The chemical problem at this site was one of mixed character. On the target, an antibiotic biosynthesis monooxygenase from Bacillales, helices and strands placed charged and polar side chains close to hydrophobic ones, and a nanobody had to accommodate both. All structures and binding effects described here were predicted by computation, and none was measured.

Target sequence: MHIIHAHIHVKEEKRDAFLEEVKPLITGSQAEEGNITYRLYEDTEAPNQFVMLEEWVDQKAIDIHNETEHFKNFGKKAKDYFKQAPEVKVFAVTEQ

Starting nanobody: QVQLVETGGGLVQAGGSLRLSCAASGSTISTYYMGWFRQAPGKEREFVATISGSGTFTYYADSVKGRFTISRDNGKNMVYLQMHSLKPEDTAIYYCAAALQAFWLDPDSFQYWGQGTQVTVSS

Predicted complex (target, then binder):
């Protein structure tokens, strides 16, 4: 299993547009066969600072996700919404 | 913190072959799109090939399709570019690059770069 934390900093004036545009990404990603979890969380003490928490069965599932239209379409628009490039961390984990 | 080091460049006659290697350190590269780019003197850096983290998806510039093959060995943290049927126009510095997946997987959005290896193809 692979866990991804994508830390996202959204421009204050772009918050509503981001939250609308991220919906197809979330819905499409949750429908992928290899997806376990795909959820957006916001820091309760830091508005417009989000993390996408993702869980995938393996790296091949992540590769397939990165090739989807819902991922590519969001990626093309993301620069307009973000203060900075997302900070992404990936963890390969074993069952306990 | 990914560090990339290219090897395998050199002088080769037209029609010849070379294999470039890229050794990664500092982190495992299994989650990164890995790519090869090249830059000839006086020209802008251009895309050559990319490979997905698992190796499932590969992409090539039209100018190298059928002649070059990108591959990876995630167990050794290595990426390769096998080059066949080399032409004088393939002469360039070749760079290994890495793109963290997520929202920035545009072919032009590579975060980490090696220092390059020279390939010279004589006629």
């Amino acid at each position: 299993m692979h866990i991804i934390h994508a830390h996202i900093h959204v421009k204050e004036e772009k918050r509503d547009a981001f939250l609308e545009e991220v919906k197809p990404l979330i819905t499409g990603s949750q429908a992928e066969e290899g997806n376990i979890t795909y959820r957006l969380y916001e820091d309760t003490e830091a508005p417009n600072q989000f993390v996408m928490l993702e869980e995938w069965v393996d790296q091949k599932a992540i590769d397939i996700h990165n090739e989807t239209e819902h991922f590519k379409n969001f990626g093309k628009k993301a620069k307009d919404y973000f203060k900075q490039a997302p900070e992404v961390k990936v963890f390969a984990v074993t069952e306990q | 913190q990914v560090q990339l080091v290219e090897t395998g460049g050199g002088l080769v006659q037209a029609g010849g072959s070379l294999r470039l290697s890229c050794a990664a350190s500092g982190s495992t590269i299994s989650t990164y799109y890995m790519g090869w780019f090249r830059q000839a003197p006086g020209k802008e850096r251009e895309f050559v090939a990319t490979i997905s983290g698992s190796g499932t998806f590969t992409y090539y510039a039209d100018s190298v399709k059928g002649r070059f093959t990108i591959s990876r060995d995630n167990g050794k943290n290595m990426v390769y570019l096998q080059m066949h049927s080399l032409k004088p126009e393939d002469t360039a510095i070749y760079y290994c690059a890495a793109a963290l997946q997520a929202f920035w997987l545009d072919p032009d959005s590579f975060q980490y770069w090696g220092q390059g290896t020279q390939v010279t193809v004589s006629s």

Residues are numbered sequentially along each chain, without an antibody numbering scheme. Every mutation was made in the binder, on the best design so far, called the template.

## Trial 1: CDR1, CDR2 and CDR3

When introduced together, isoleucine in place of Tyr33, glutamate in place of Ser52, lysine in place of Leu100 and tyrosine in place of Phe103 impaired predicted binding. The variant could not be placed reliably on the target. Ser52 had hydrogen-bonded to the target's Asp63, which might repel a glutamate. Leu100 had touched the target's Val88, and Phe103 its Ile8, Leu25 and Phe74, nonpolar surroundings that might penalize a charge or hydroxyl.

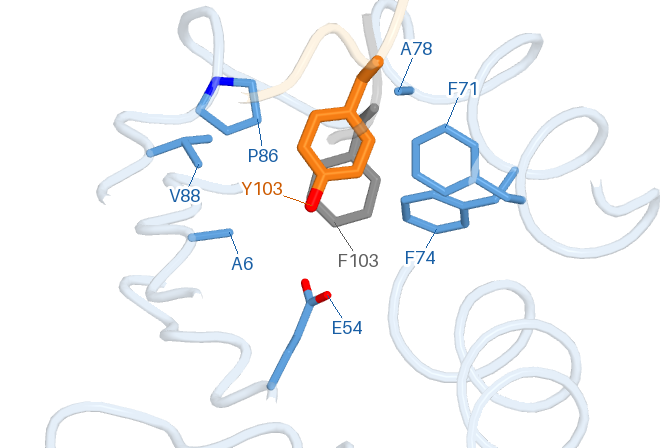
Tyrosine in place of Phe103 near the target's Phe71, Phe74 and Pro86, with the old side chain gray, the new one orange and target residues blue. The close-ups each come from a single predicted structure, whose polar contacts are dashed; the text follows the consensus of the predictions, so the two can differ.

## Trial 2: Positions 30, 57, 102 and 105

According to the model, aspartate in place of Ser30, leucine in place of Phe57, glycine in place of Ala102 and isoleucine in place of Leu105 likely diminished binding greatly. No dependable arrangement emerged. Phe57 had lain against the target's Asp63, Ile64 and Glu67, a helical surface that leucine might cover less well. Ala102 and Leu105 had met the target's Val88 and Phe71, respectively, so the cause was unresolved.

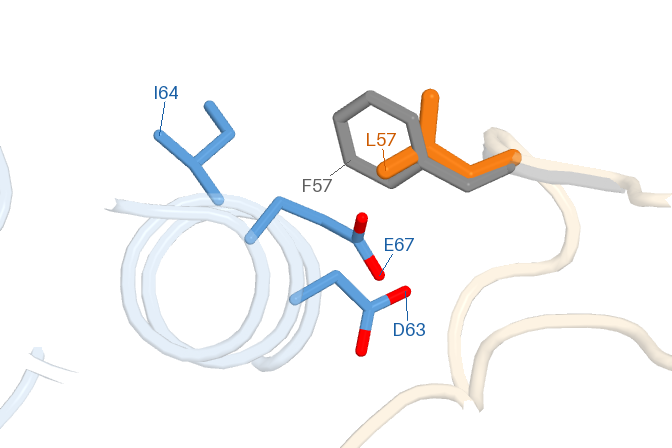
Leucine in place of Phe57, laid onto the earlier design's pose beside the target's Asp63, Ile64 and Glu67.

## Trial 3: Positions 57 and 59

Serine in place of Phe57 with tryptophan in place of Tyr59 appeared to impair predicted binding severely, again leaving the pose uncertain. Serine removed the ring that had covered the target's Ile64, and tryptophan removed the hydroxyl suited to hydrogen bonding with its Glu67. Either loss could have mattered.

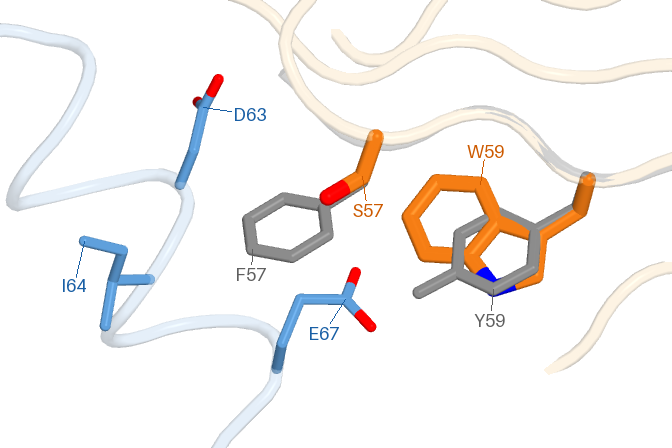
Serine in place of Phe57 and tryptophan in place of Tyr59, laid onto the earlier design's pose beside the target's Asp63, Ile64 and Glu67.

## Trial 4: Positions 31, 56, 101 and 103

If tested, a variant with isoleucine in place of Thr31, serine in place of Thr56, arginine in place of Gln101 and tryptophan in place of Phe103 would be expected to come out level with the template. Arg101 exchanged a hydrogen bond to the target's Asn66 for a salt bridge to its Glu54. Trp103 met the target's Phe71, Phe74 and Gly75 but left Ile8 and Leu25, while Ile31 lost the target's Gln59. Gains and losses may have cancelled.

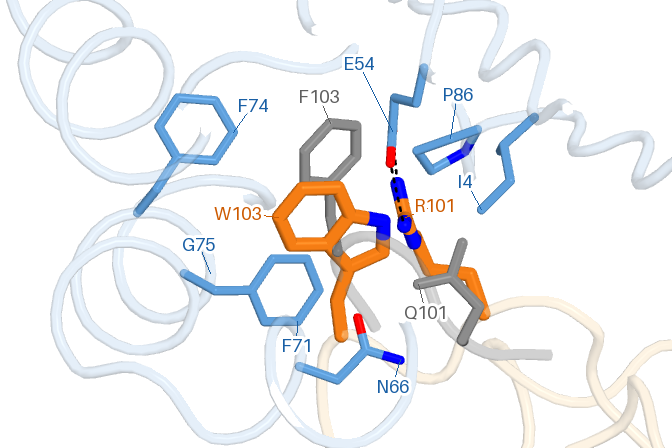
Tryptophan in place of Phe103 and arginine in place of Gln101, with the target's Glu54, Asn66, Phe71 and Phe74.

## Trial 5: Positions 54, 59, 103 and 104

Introduced as a set, threonine in place of Ser54, histidine in place of Tyr59, tryptophan in place of Phe103 and tyrosine in place of Trp104 improved predicted binding. Thr54 kept serine's hydrogen bonds to the target's Asp63 and added packing there, plausibly through its methyl group. His59 preserved the bond to the target's Glu67. Trp103 again met the target's Phe71 and Phe74, while Tyr104 retained Lys79 but lost Ala85 and Pro86. No single mutation could be credited, and all four entered the template.

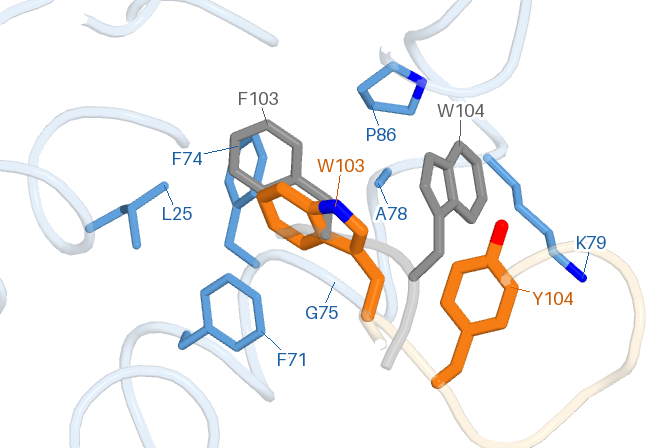
Tryptophan in place of Phe103 and tyrosine in place of Trp104, with the target's Phe71, Phe74, Lys79 and Pro86.

## Trial 6: Positions 53, 57, 100 and 106

In the model, aspartate in place of Gly53, tyrosine in place of Phe57, tyrosine in place of Leu100 and serine in place of Asp106 likely weakened binding sharply. The complex was poorly defined. The backbone of Gly53 had bonded to the target's Asp63, so aspartate probably brought like charges together. Serine could not reproduce the salt bridge from Asp106 to the target's Lys79, and Tyr100 may have crowded its Val88 and Val90.

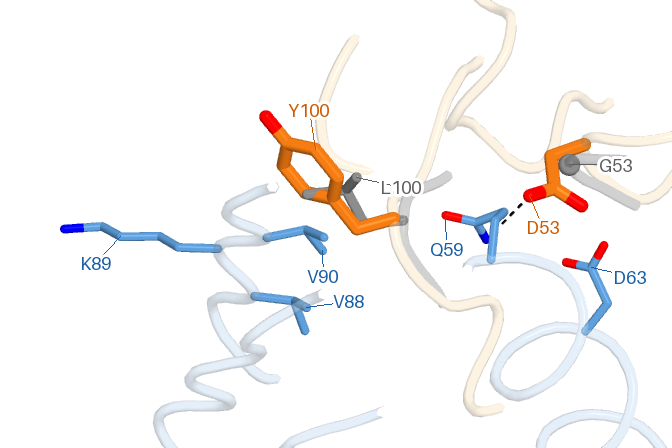
Tyrosine in place of Leu100 and aspartate in place of Gly53, with the target's Asp63, Val88 and Val90.

## Trial 7: Position 111

Arginine in place of Gln111 appeared to leave predicted binding essentially unchanged. Glutamine had made no persistent contact, and arginine only grazed the target's Ala85 and Pro86, neither of which offered a complementary charge.

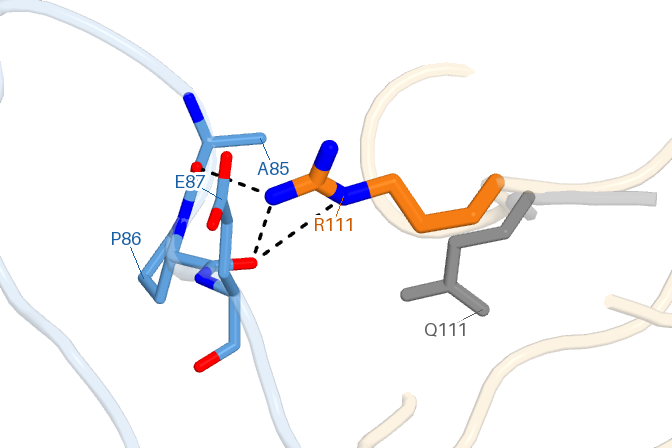
Arginine in place of Gln111, with the target's Ala85, Pro86 and Glu87.

## Trial 8: Positions 33, 57, 102 and 104

A variant with tryptophan in place of Tyr33, isoleucine in place of Phe57, arginine in place of Ala102 and asparagine in place of Tyr104 would be expected to fall far behind the template. It found no convincing pose. Aromatic packing on the target's Ile64 and Lys79 was forfeited at binder positions 57 and 104, while the bulkier residues at 33 and 102 may have been hard to accommodate.

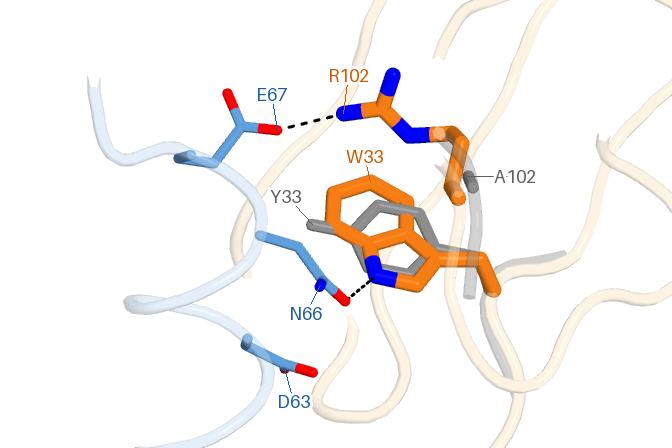
Tryptophan in place of Tyr33 and arginine in place of Ala102, with the target's Asp63, Asn66 and Glu67.

## Trial 9: CDR1 and CDR2

When combined, glutamate in place of Tyr33, valine in place of Met34, serine in place of Thr54 and tyrosine in place of His59 had little effect on predicted binding. Positions 33 and 59 both lost the target's Glu67, and Ser54 kept its hydrogen bonds but not threonine's packing. Position 34 stayed out of contact. Possibly in compensation, the binder's Gln101 bonded to the target's Asn66, and Trp103 reached its Ala6 and Ile8.

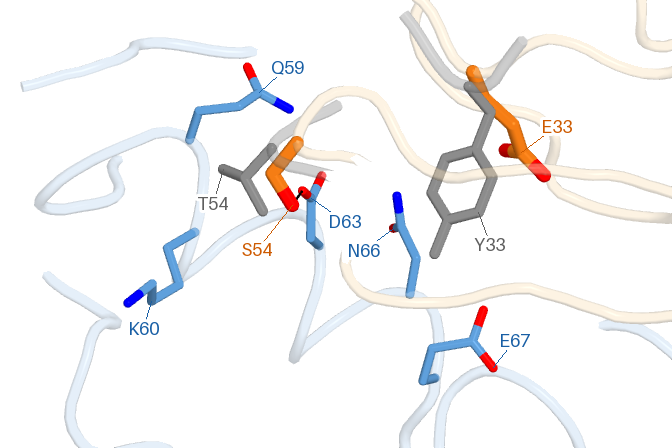
Serine in place of Thr54 and glutamate in place of Tyr33, with the target's Lys60, Asp63 and Glu67.

## Trial 10: Positions 54, 55, 104 and 106

By the model's account, tyrosine in place of Thr54, histidine in place of Gly55, phenylalanine in place of Tyr104 and proline in place of Asp106 likely diminished binding. Tyr54 lost threonine's side-chain hydrogen bond to the target's Asp63, and Pro106 lost the salt bridge to its Lys79. New bonds from the binder's His55 and Thr56 to Asp63, and packing of Phe104 on the target's Phe82, apparently did not compensate.

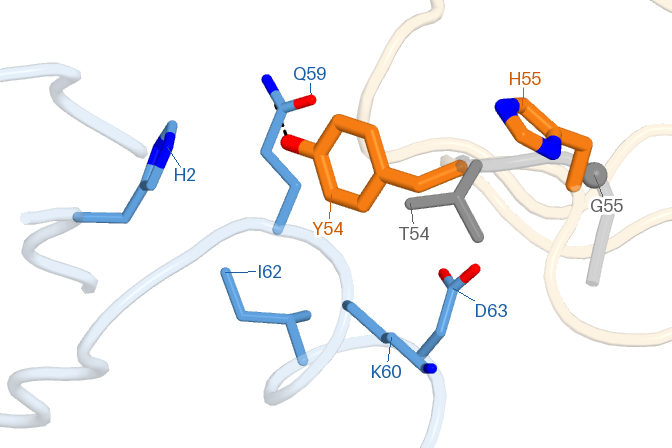
Tyrosine in place of Thr54 and histidine in place of Gly55, with the target's Gln59, Ile62 and Asp63.

## Trial 11: Position 53

Alanine in place of Gly53 appeared to improve predicted binding. The backbone hydrogen bond to the target's Asp63 survived, and the new methyl group rested against the target's Gln59. It probably filled a small gap and may also have stiffened the loop. Ala53 joined the template.

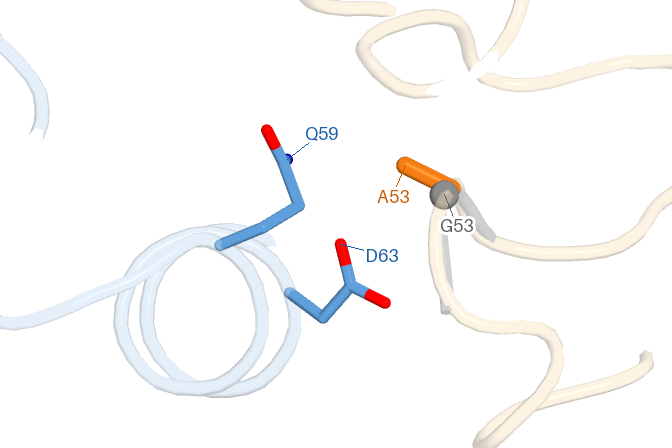
Alanine in place of Gly53, with the target's Gln59 and Asp63.

## Trial 12: Position 59

If tested, tyrosine in place of His59 would be expected to trail the template. Both residues packed against and hydrogen-bonded to the target's Glu67, so their own contacts did not explain the difference. The binder's Thr54 lost touch with the target's Lys60, suggesting that the longer side chain shifted the loop.

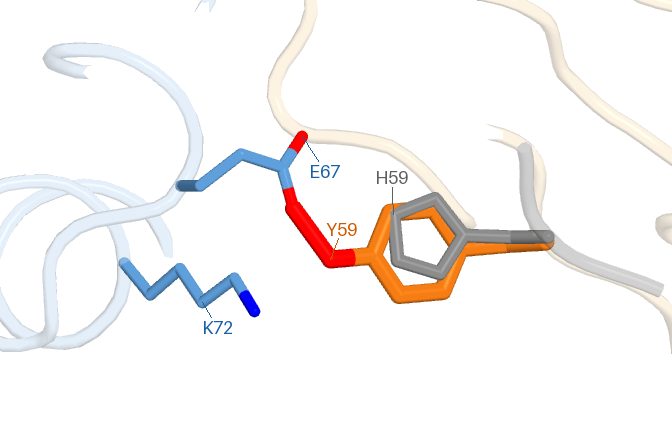
Tyrosine in place of His59, with the target's Glu67 and Lys72.

## Trial 13: Positions 53 and 108

Introduced together, leucine in place of Ala53 and asparagine in place of Asp108 impaired predicted binding. Leucine reached further, to the target's Ile62, but the binder's Thr31 and Thr54 lost the target's Gln59 and Lys60, respectively. Neutral Asn108 gave up the salt bridge to the target's Lys79. Crowding, lost charge or both could have been responsible.

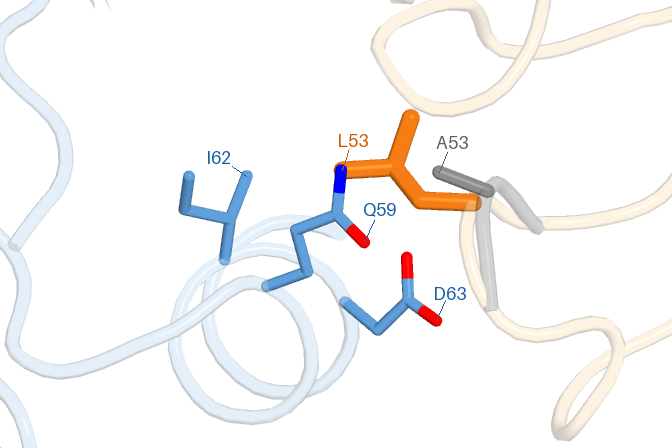
Leucine in place of Ala53, with the target's Gln59, Ile62 and Asp63.

## Trial 14: Positions 52 and 54

The model indicated that tyrosine in place of Ser52 with serine in place of Thr54 likely reduced binding. Tyr52 hydrogen-bonded to the target's Glu67 instead of Asp63, and the binder's Tyr33 switched from Glu67 to Asp63 and Asn66. Ser54 lost threonine's packing. The rearranged network presumably fitted the helix less closely.

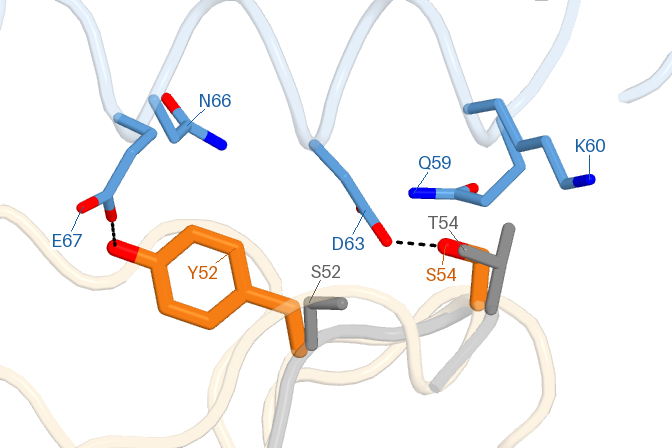
Serine in place of Thr54 and tyrosine in place of Ser52, with the target's Asp63, Asn66 and Glu67.

## Trial 15: Positions 52 and 57

Tyrosine in place of Ser52 with tryptophan in place of Phe57 appeared to impair predicted binding. Trp57 covered the same target residues as phenylalanine. Tyr52 bonded to the target's Asn66 backbone and Glu67, but again lacked serine's bond to Asp63. That repeated loss suggested a preference for the short hydroxyl side chain, although tyrosine was never tried alone.

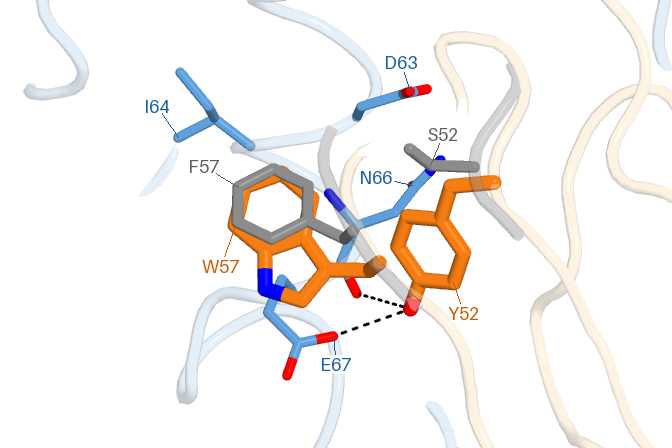
Tryptophan in place of Phe57 and tyrosine in place of Ser52, with the target's Asp63, Ile64, Asn66 and Glu67.

## Trial 16: Positions 33 and 105

A variant with glutamate in place of Tyr33 and glutamate in place of Leu105 would be expected to come out ahead of the template. Neither glutamate made a lasting contact, and tyrosine's bond to the target's Glu67 disappeared. However, the binder's Gln101 bonded to the target's Asn66, and Trp103 reached its Ala6 and Leu25. A similar shift had accompanied Glu33 in trial 9, so removing the ring may have let CDR3 settle deeper. Both mutations were carried forward, their separate effects unknown.

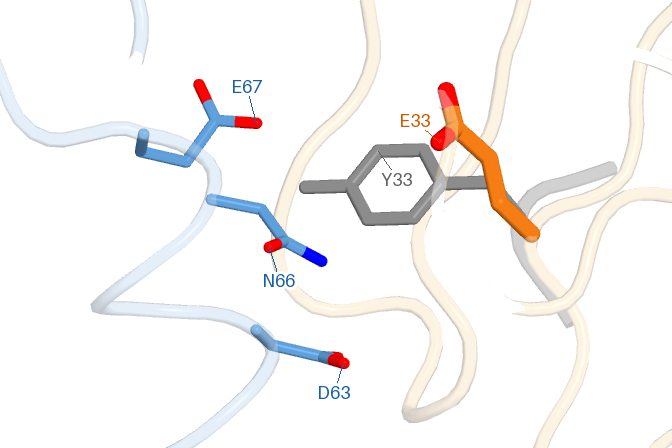
Glutamate in place of Tyr33, with the target's Asp63, Asn66 and Glu67.

## Trial 17: Position 111

When introduced into this template, arginine in place of Gln111 had no appreciable effect on predicted binding. Glutamine had only brushed the target's Val88, and arginine found no steady partner, consistent with a peripheral position.

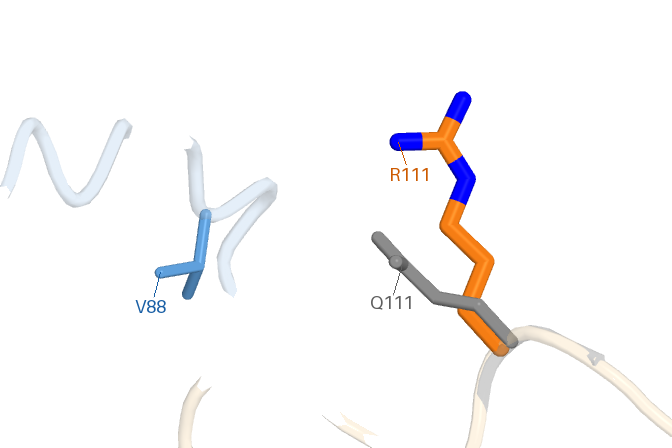
Arginine in place of Gln111, with the target's Val88.

## The resulting design and the needs of the site

The best design was that of trial 16, carrying Glu33, Ala53, Thr54, His59, Trp103, Tyr104 and Glu105. It had a confidently modelled interface and was predicted to bind far better than the starting nanobody.

Final sequence: QVQLVETGGGLVQAGGSLRLSCAASGSTISTYEMGWFRQAPGKEREFVATISATGTFTHYADSVKGRFTISRDNGKNMVYLQMHSLKPEDTAIYYCAAALQAWYEDPDSFQYWGQGTQVTVSS

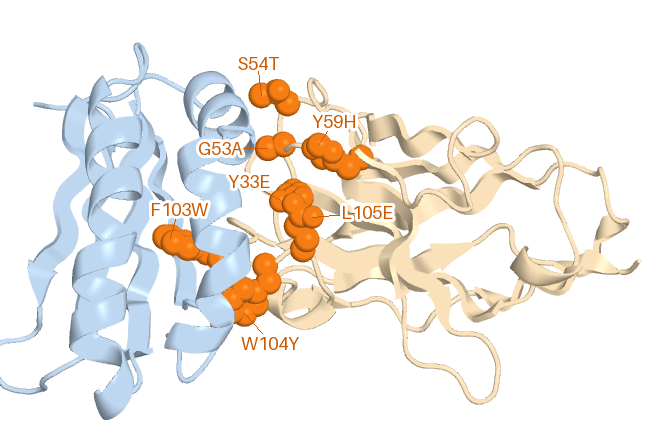
The final complex, with the target pale blue, the binder pale orange and side chains that differ from the start as orange spheres.

Against the target's helix, the predictions favored compact CDR2 residues: Ser52, Ala53 and Thr54 hydrogen-bonding to the target's Asp63, with Phe57 over its Ile64 and His59 at its Glu67. Only the preferences for alanine over glycine at 53 and histidine over tyrosine at 59 were shown in isolation.

In CDR3, they favored a large aromatic residue, Trp103, among the target's Ala6, Leu25, Phe71, Phe74, Phe82 and Pro86. Around it, Leu100 supplied aliphatic packing on the target's Val88 and Val90, and Gln101 an amide for its Asn66. The target's Lys79 was met by the ring of Tyr104 and the carboxylates of Asp106 and Asp108.

The predictions disfavored acidic or bulky residues at binder positions 52 to 54, replacement of Phe57, and removal of either aspartate facing the target's Lys79, although each of these was seen only alongside other mutations.